# Mutating a minibinder against GTP pyrophosphokinase Rsh

Target, bacterial GTP pyrophosphokinase Rsh: MAQKEYQLGTFVKALAFAAAKHRNQRRKDAEASPYINHPIALADVLVNEGNVTDDVVLCAAILHDTIEDTKTTAEELKEQFGARVTSVVLEVTDDKSLDKEVRKQKQIEHAPHVSREAKLVKLADKICNLRDILASPPANWTPERKQRYFEWASNVVAGLRGAHPGLEAVFDGLFARRTELG

Starting binder: QSDDDDEDAEDLIEEAIKILKEIVKELEGGPPDEEEQLKQLKFVINVLRAMLEAFQEEIKRRRRAR

In silico complex, binder last:
């Protein structure tokens, strides 16, 4: 093949990589839905609702949980996708050596300081998570716990403001639906 | 344990990705402008989501047949 692949080829490469890495390591026992559906939902939001075409952003969205949730290393991502994609994935990866509440607070503190690319990935992630909670919340979450998640997500998104007014409006519409959390 | 269902799901995801690679090859013709680039990304993502939805229904059907 002499013709050079452009953005679509890179996107599908990232998808294949993420699907392989998330294979059987993070599946939900009670549901048939594969984990890969979540990174795909981020890409869907970014493209269909945000009109984002930047291949660094889209690849990072597809790959965003690979270091955090699988055996994937930053070195491996850099080899396969380059330094810029890897940098964005690292910006959205929590430090798992820290307690959960510390990690949540650090997301709020770091949000205004990450790259624009990382802000777009994080904004798409919060949009998808609010949608999931509204449509199919975890069975054991109380209305109070759902409300606390929405408030925390709003505090993270406060630091992302300015990155994408259209997607910010999508998030705000979902946040306004917190009255439906019961 | 639903090990067979998990293998079926992973096989169907691999097939969806193979189909997507073929679709992307058919869309390549040269560097598109920004408008065409966005259109192609929307098409690829929409086809992918539709395939995965169909495969999820197939997995549910296989689960009931067991």
């Amino acid at each position: 093949m002499a013709q050079k692949e452009y953005q679509l080829g890179t996107f599908v490469k990232a998808l294949a990589f993420a699907a392989a890495k998330h294979r059987n390591q993070r599946r939900k026992d009670a549901e048939a839905s594969p984990y890969i559906n979540h990174p795909i939902a981020l890409a869907d939001v970014l493209v269909n609702e945000g009109n984002v075409t930047d291949d660094v952003v889209l690849c990072a969205a597809i790959l965003h949980d690979t270091i955090e949730d699988t055996k994937t290393t930053a070195e491996e991502l850099k080899e396969q996708f380059g330094a810029r994609v890897t940098s964005v994935v690292l910006e959205v990866t929590d430090d798992k050596s820290l307690d959960k509440e510390v990690r949540k607070q650090k997301q709020i503190e770091h949000a205004p300081h990450v790259s624009r690319e990382a802000k777009l990935v994080k904004l798409a992630d919060k949009i998808c998570n609010l949608r999931d909670i509204l449509a199919s919340p975890p069975a054991n979450w109380t209305p109070e716990r759902k409300q606390r998640y929405f408030e925390w997500a709003s505090n993270v998104v406060a630091g992302l403001r300015g990155a994408h007014p259209g997607l910010e409006a999508v998030f705000d519409g979902l946040f306004a639906r917190r009255t439906e959390l019961g | 344990q639903s090990d067979d269902d998990d293998e079926d799901a992973e096989d169907l995801i691999e097939e969806a990705i193979k189909i997507l690679k073929e679709i992307v090859k058919e869309l390549e013709g040269g560097p598109p402008d920004e408008e065409e680039q966005l259109k192609q990304l929307k098409f690829v993502i929409n086809v992918l989501r539709a395939m995965l939805e169909a495969f999820q229904e197939e997995i549910k059907r296989r689960r009931r047949a067991r």

All structures and binding effects described here are computed predictions, not laboratory measurements.

## 1. E10M+D11E+L20F+I45K

What is the predicted verdict on E10M+D11E+L20F+I45K? Strongly detrimental, so the starting design remains the running best. The mutant cannot be placed reliably on the target. Binder I45 normally nestles among target F11, A43, D44 and V47, where lysine would plausibly bury a charge. Losing the salt bridge from binder E10 to target R23, or crowding target V12 with binder F20, could also contribute.

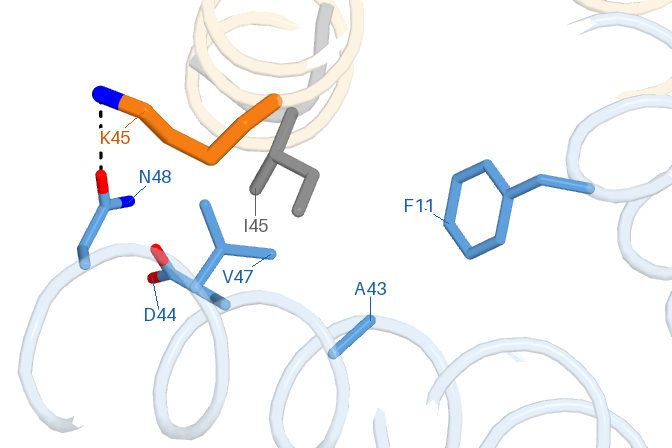
I45K near target F11, A43, D44 and V47, with the old side chain gray, the new one orange and target residues blue. These views use one predicted model apiece and draw its polar contacts as dashes; the text counts only contacts that most of the models share.

## 2. S2D+I17Y

Would S2D+I17Y make a stronger or weaker predicted binder? Much weaker. Binder position 2 stays off the interface. In the first helix, I17 rests on target L15 and A16, whereas tyrosine reaches L15 and A19. This small hydrophobic patch probably suits a compact side chain better than a long, polar-tipped ring.

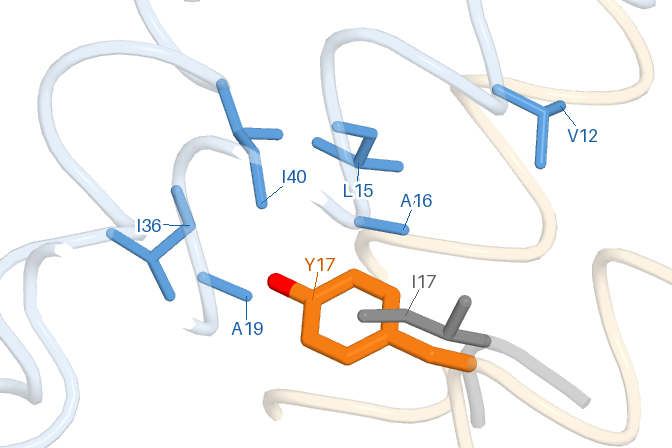
I17Y beside target L15, A16 and A19.

## 3. P32T+L48F

Does P32T+L48F help or hurt predicted binding? It helps, and this mutant becomes the running best. In the binder's second helix, F48 keeps leucine's contacts with target L15 and I40 and adds I36. Loop residue T32 only brushes target Y6. Fuller hydrophobic packing is the likely benefit, although neither mutation is tried alone.

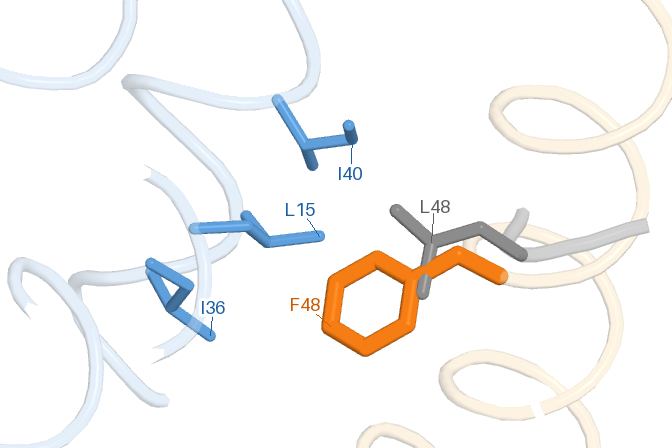
L48F among target L15, I36 and I40.

## 4. L20I+L52F

Is L20I+L52F predicted to be better, worse or a tie? Far worse. Binder position 20 still meets target V12. F52 presses against target P34 and N37, where leucine sat lightly, while binder V44 loses target F11, and binder I45 and R49 lose target I40. The ring may be levering the second helix out of place.

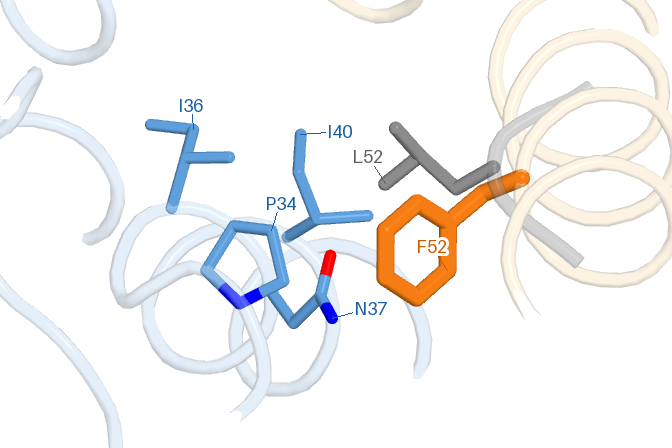
L52F near target P34, I36, N37 and I40.

## 5. L38A+V44Y

Consider L38A+V44Y: does it raise, lower or preserve predicted binding? It lowers it sharply, leaving no dependable bound structure. Alanine shortens a binder side chain that lies against target N51 and T53. Tyrosine adds bulk where binder V44 fits against target L8 and F11. Either a gap or a clash could be responsible.

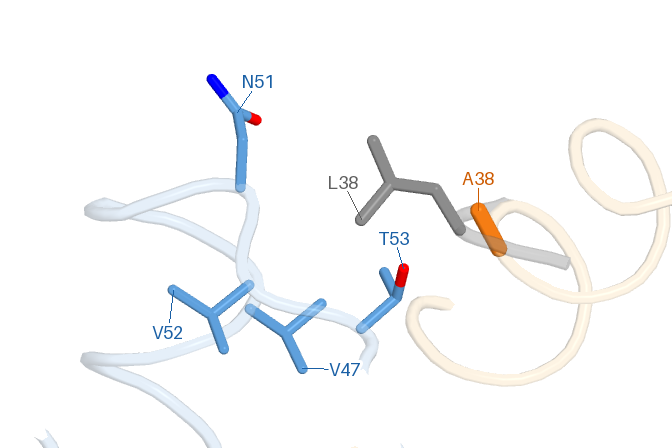
L38A beside target V47, N51, V52 and T53.

## 6. E14K+L20K

Can you order E14K+L20K without expecting to lose binding? No, predicted binding drops steeply, and the binder's placement becomes uncertain. Binder E14 forms a salt bridge with target R23, which lysine would repel. L20K puts another positive charge against hydrophobic target V12, so both mutations look chemically mismatched.

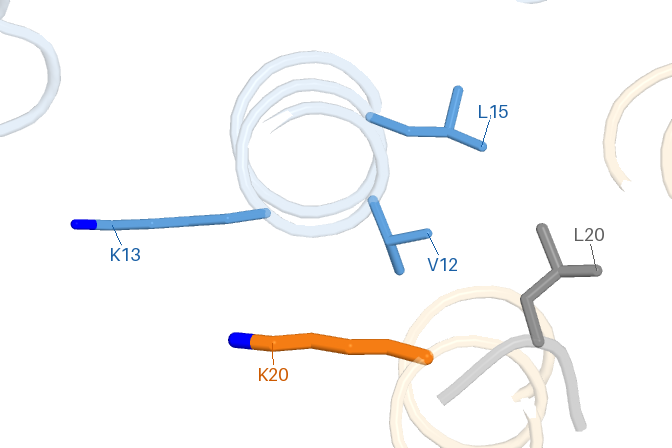
L20K near target V12, K13 and L15.

## 7. Q37F+L52S

How does the prediction judge Q37F+L52S? Detrimental. Binder F37 lies against target Y6, Q7, L8 and T53, a region glutamine only grazes, and S52 hydrogen-bonds to target N37. However, binder Q40 loses its hydrogen bond to target Y6, and binder F48 loses target I36. Those losses may outweigh the gains.

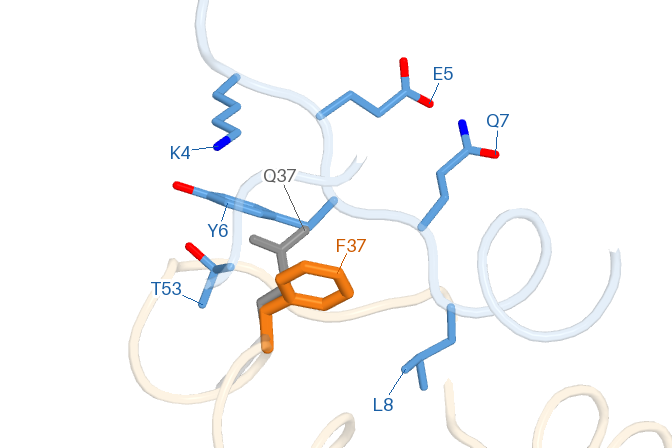
Q37F near target Y6, Q7, L8 and T53.

## 8. E10Y+N46Y

With E10Y+N46Y, is the modelled binding stronger or weaker? Neither; it is comparable, and the running best stands. Binder Y10 gives up glutamate's salt bridge with target R26 but spreads over target A19, A20 and R23. Binder Y46 loses asparagine's hydrogen bond to target N48. Added packing may offset the missing polar contacts.

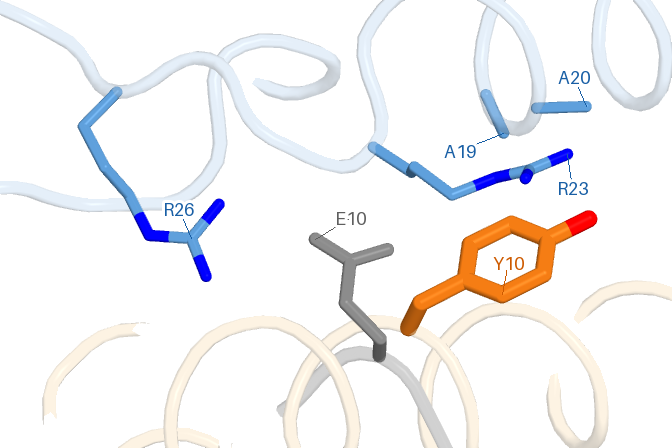
E10Y near target A19, A20, R23 and R26.

## 9. L27F+E34N+Q37I+L41K

Is L27F+E34N+Q37I+L41K expected to help or hurt? It hurts badly, and no convincing complex emerges. Binder positions 27, 34 and 37 touch the target only lightly, but L41 sits among target L8, F11, V47, T53 and L58. A charge in that greasy pocket is the leading suspect.

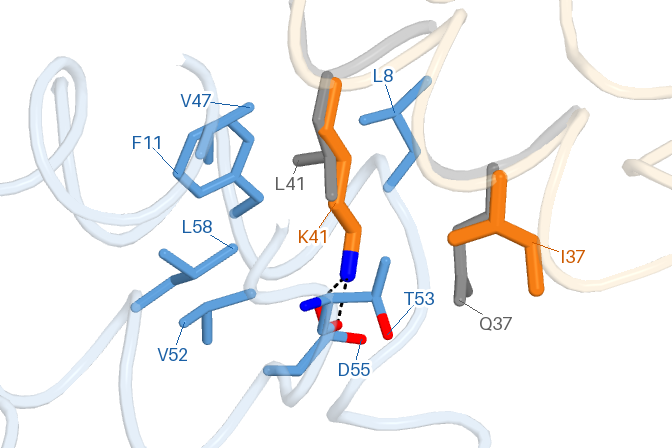
L41K and Q37I near target L8, F11, V47, T53 and L58.

## 10. A9S+Q37N

Would you tag the A9S+Q37N prediction better, worse or a tie? A tie, so neither mutation is kept. Binder N37 gains a hydrogen bond to target Q7, while S9 loses alanine's faint touch on target P34 and binder L41 slips off target F11. These small shifts seem to cancel.

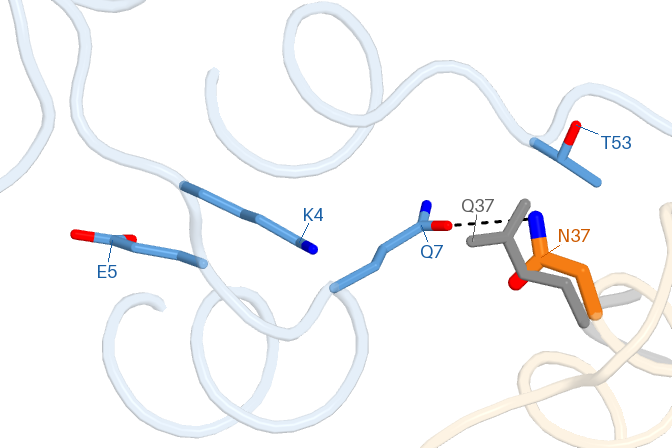
Q37N near target K4, E5, Q7 and T53.

## 11. E10H+L52N

Does E10H+L52N raise, lower or preserve computed binding? It lowers it greatly. Binder H10 trades the salt bridge with target R26 for a hydrogen bond to R23, and N52 hydrogen-bonds to target N37. Meanwhile, binder E14, V24 and L41 lose target R23, V12 and F11, respectively. Since mutant 8 tolerates losing E10, suspicion falls more on replacing L52.

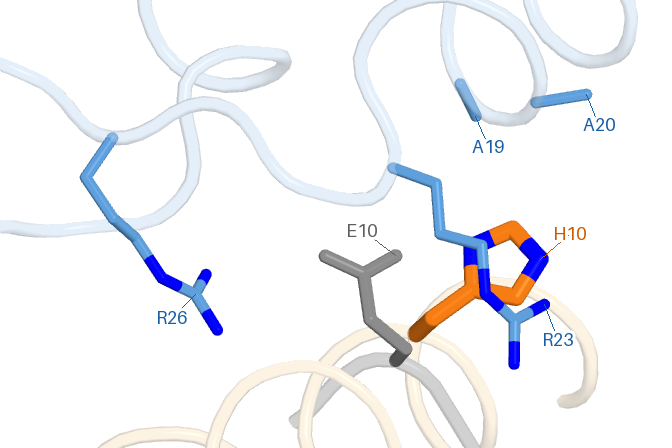
E10H near target A19, A20, R23 and R26.

## 12. E14R+L52Y

Is E14R+L52Y safe to order if you want to keep binding? No, a large loss is predicted. Binder Y52 hydrogen-bonds to target S33 and the P34 backbone and lies against P34, I36 and N37. Yet binder R14 abandons the salt bridge with target R23, and binder D6 and E10 lose contacts with target R26. Charge reversal and extra bulk may both unsettle the first helix.

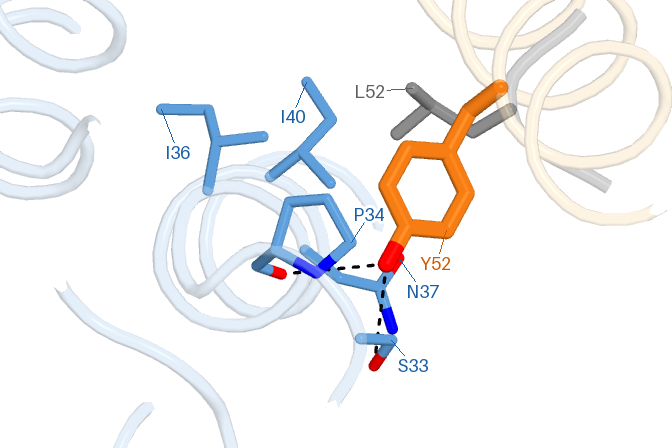
L52Y near target S33, P34, I36 and N37.

## 13. D6R+E10N+P31A+Q37Y

What verdict does the prediction give D6R+E10N+P31A+Q37Y? Beneficial, making this the running best. Binder Y37, early in the second helix, packs against target Y6, L8, T53 and D55. It also hydrogen-bonds to D55 and the backbone of target Q7 and L8. Binder R6 and N10 surrender salt bridges with target R26, and loop residue A31 grazes target Y6. Tyrosine's combination of ring and hydroxyl plausibly drives the gain, though it is not isolated.

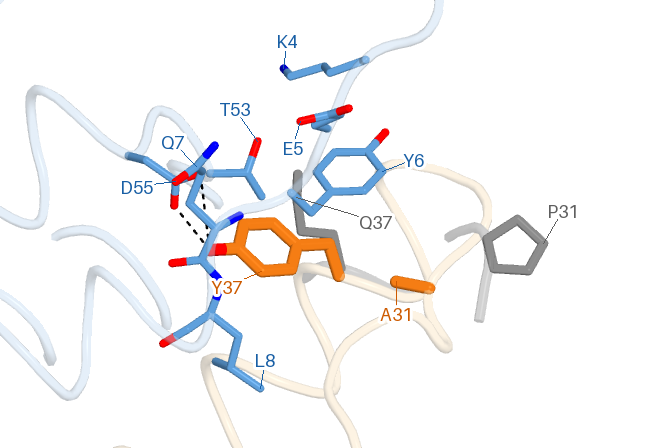
Q37Y and P31A near target Y6, Q7, L8, T53 and D55.

## 14. Q1S+R6Q+E22G+D33S

Would you expect stronger or weaker binding from Q1S+R6Q+E22G+D33S? Neither; the prediction is much the same, and the mutant is set aside. Binder Q6 stays against target R26 and adds a hydrogen bond to target N24. The other three positions have little or no target contact, which may explain their tolerance.

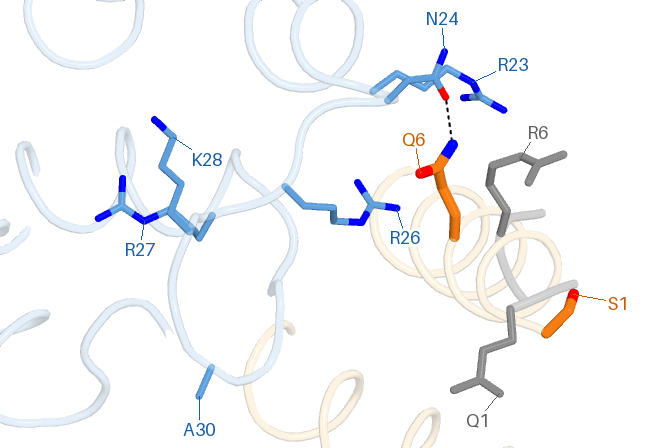
R6Q and Q1S near target R23, N24 and R26.

## 15. Y37H+V44L

Does Y37H+V44L help or hurt in the model? Neither, so the running best is unchanged. Binder H37 keeps most of tyrosine's packing and the hydrogen bond to target D55, but not the backbone bonds. Binder L44 retains target L8 and loses F11. Another polar ring apparently serves at position 37.

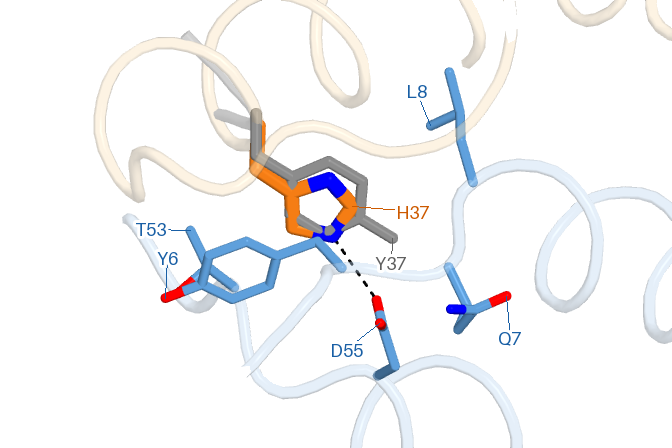
Y37H near target Y6, L8, T53 and D55.

## 16. Y37I+L52I

Is the prediction for Y37I+L52I better, worse or a tie? Worse. Binder I37 reaches only target K4 and T53 and loses all of tyrosine's hydrogen bonds, while I52 merely skims target N37. Losing the polar ring probably matters, but every mutant replacing binder L52 also fares worse, so the blame cannot be divided.

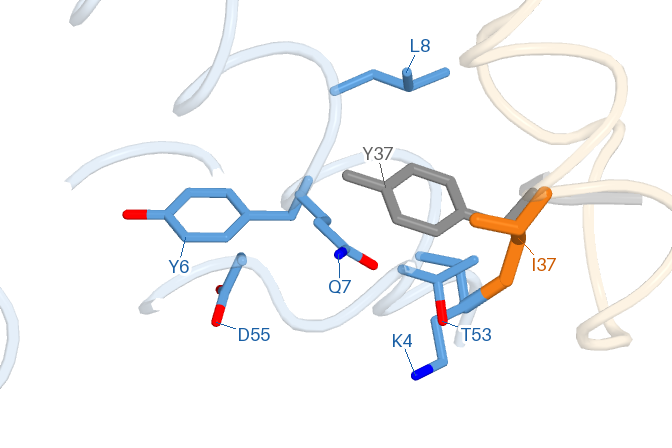
Y37I near target K4, Y6, L8, T53 and D55.

## 17. A9M+D33N

Consider A9M+D33N: does predicted binding rise, fall or hold? It rises, giving a new running best. Binder M9 reaches from the first helix onto target P34, where alanine offered little contact. Loop residue N33 still only brushes target Y6, and binder Q56 gains a hydrogen bond to target N37. Methionine's flexible hydrophobic chain is the likelier contributor.

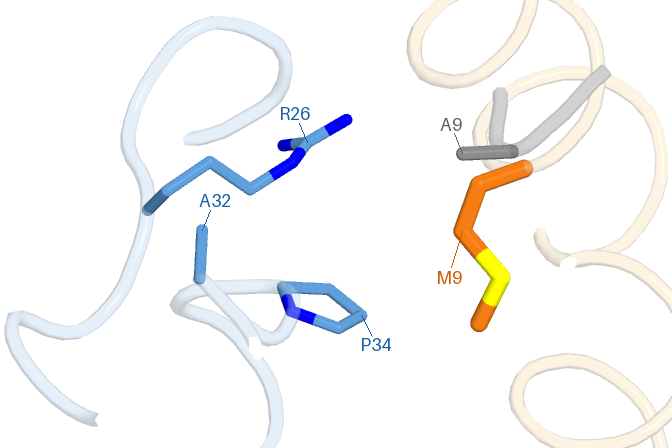
A9M near target R26, A32 and P34.

## What this target wants

Mutant 17 is the overall best, carrying D6R+A9M+E10N+P31A+P32T+D33N+Q37Y+L48F. It is predicted to bind far better than the starting design, with a confidently modelled interface.

Final binder: QSDDDREDMNDLIEEAIKILKEIVKELEGGATNEEEYLKQLKFVINVFRAMLEAFQEEIKRRRRAR

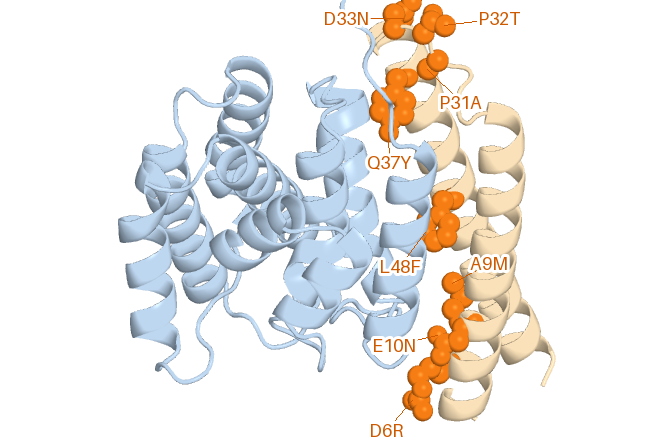
The final complex, with the target pale blue, the binder pale orange and side chains that differ from the start as orange spheres.

The predictions favor a hydrophobic core on two helices. Binder I17, L20 and V24 cover target L8, V12, L15 and A16. Binder L41, V44 and I45 surround target F11, and F48 spans target L15, I36 and I40.

At the edges, they favor a hydrogen-bonding ring at binder position 37, facing target D55, and methionine at position 9, against target P34. The best design also keeps salt bridges from binder E14 to target R23 and from binder R49 to target D44. Binder positions 6 and 10 accept varied chemistry.

The predictions argue against lysine at binder positions 20, 41 and 45, tyrosine at 17 and 44, positive charge at 14, and replacing L52, even when the substitute adds hydrogen bonds. Because every mutant combines mutations, these preferences remain inferences.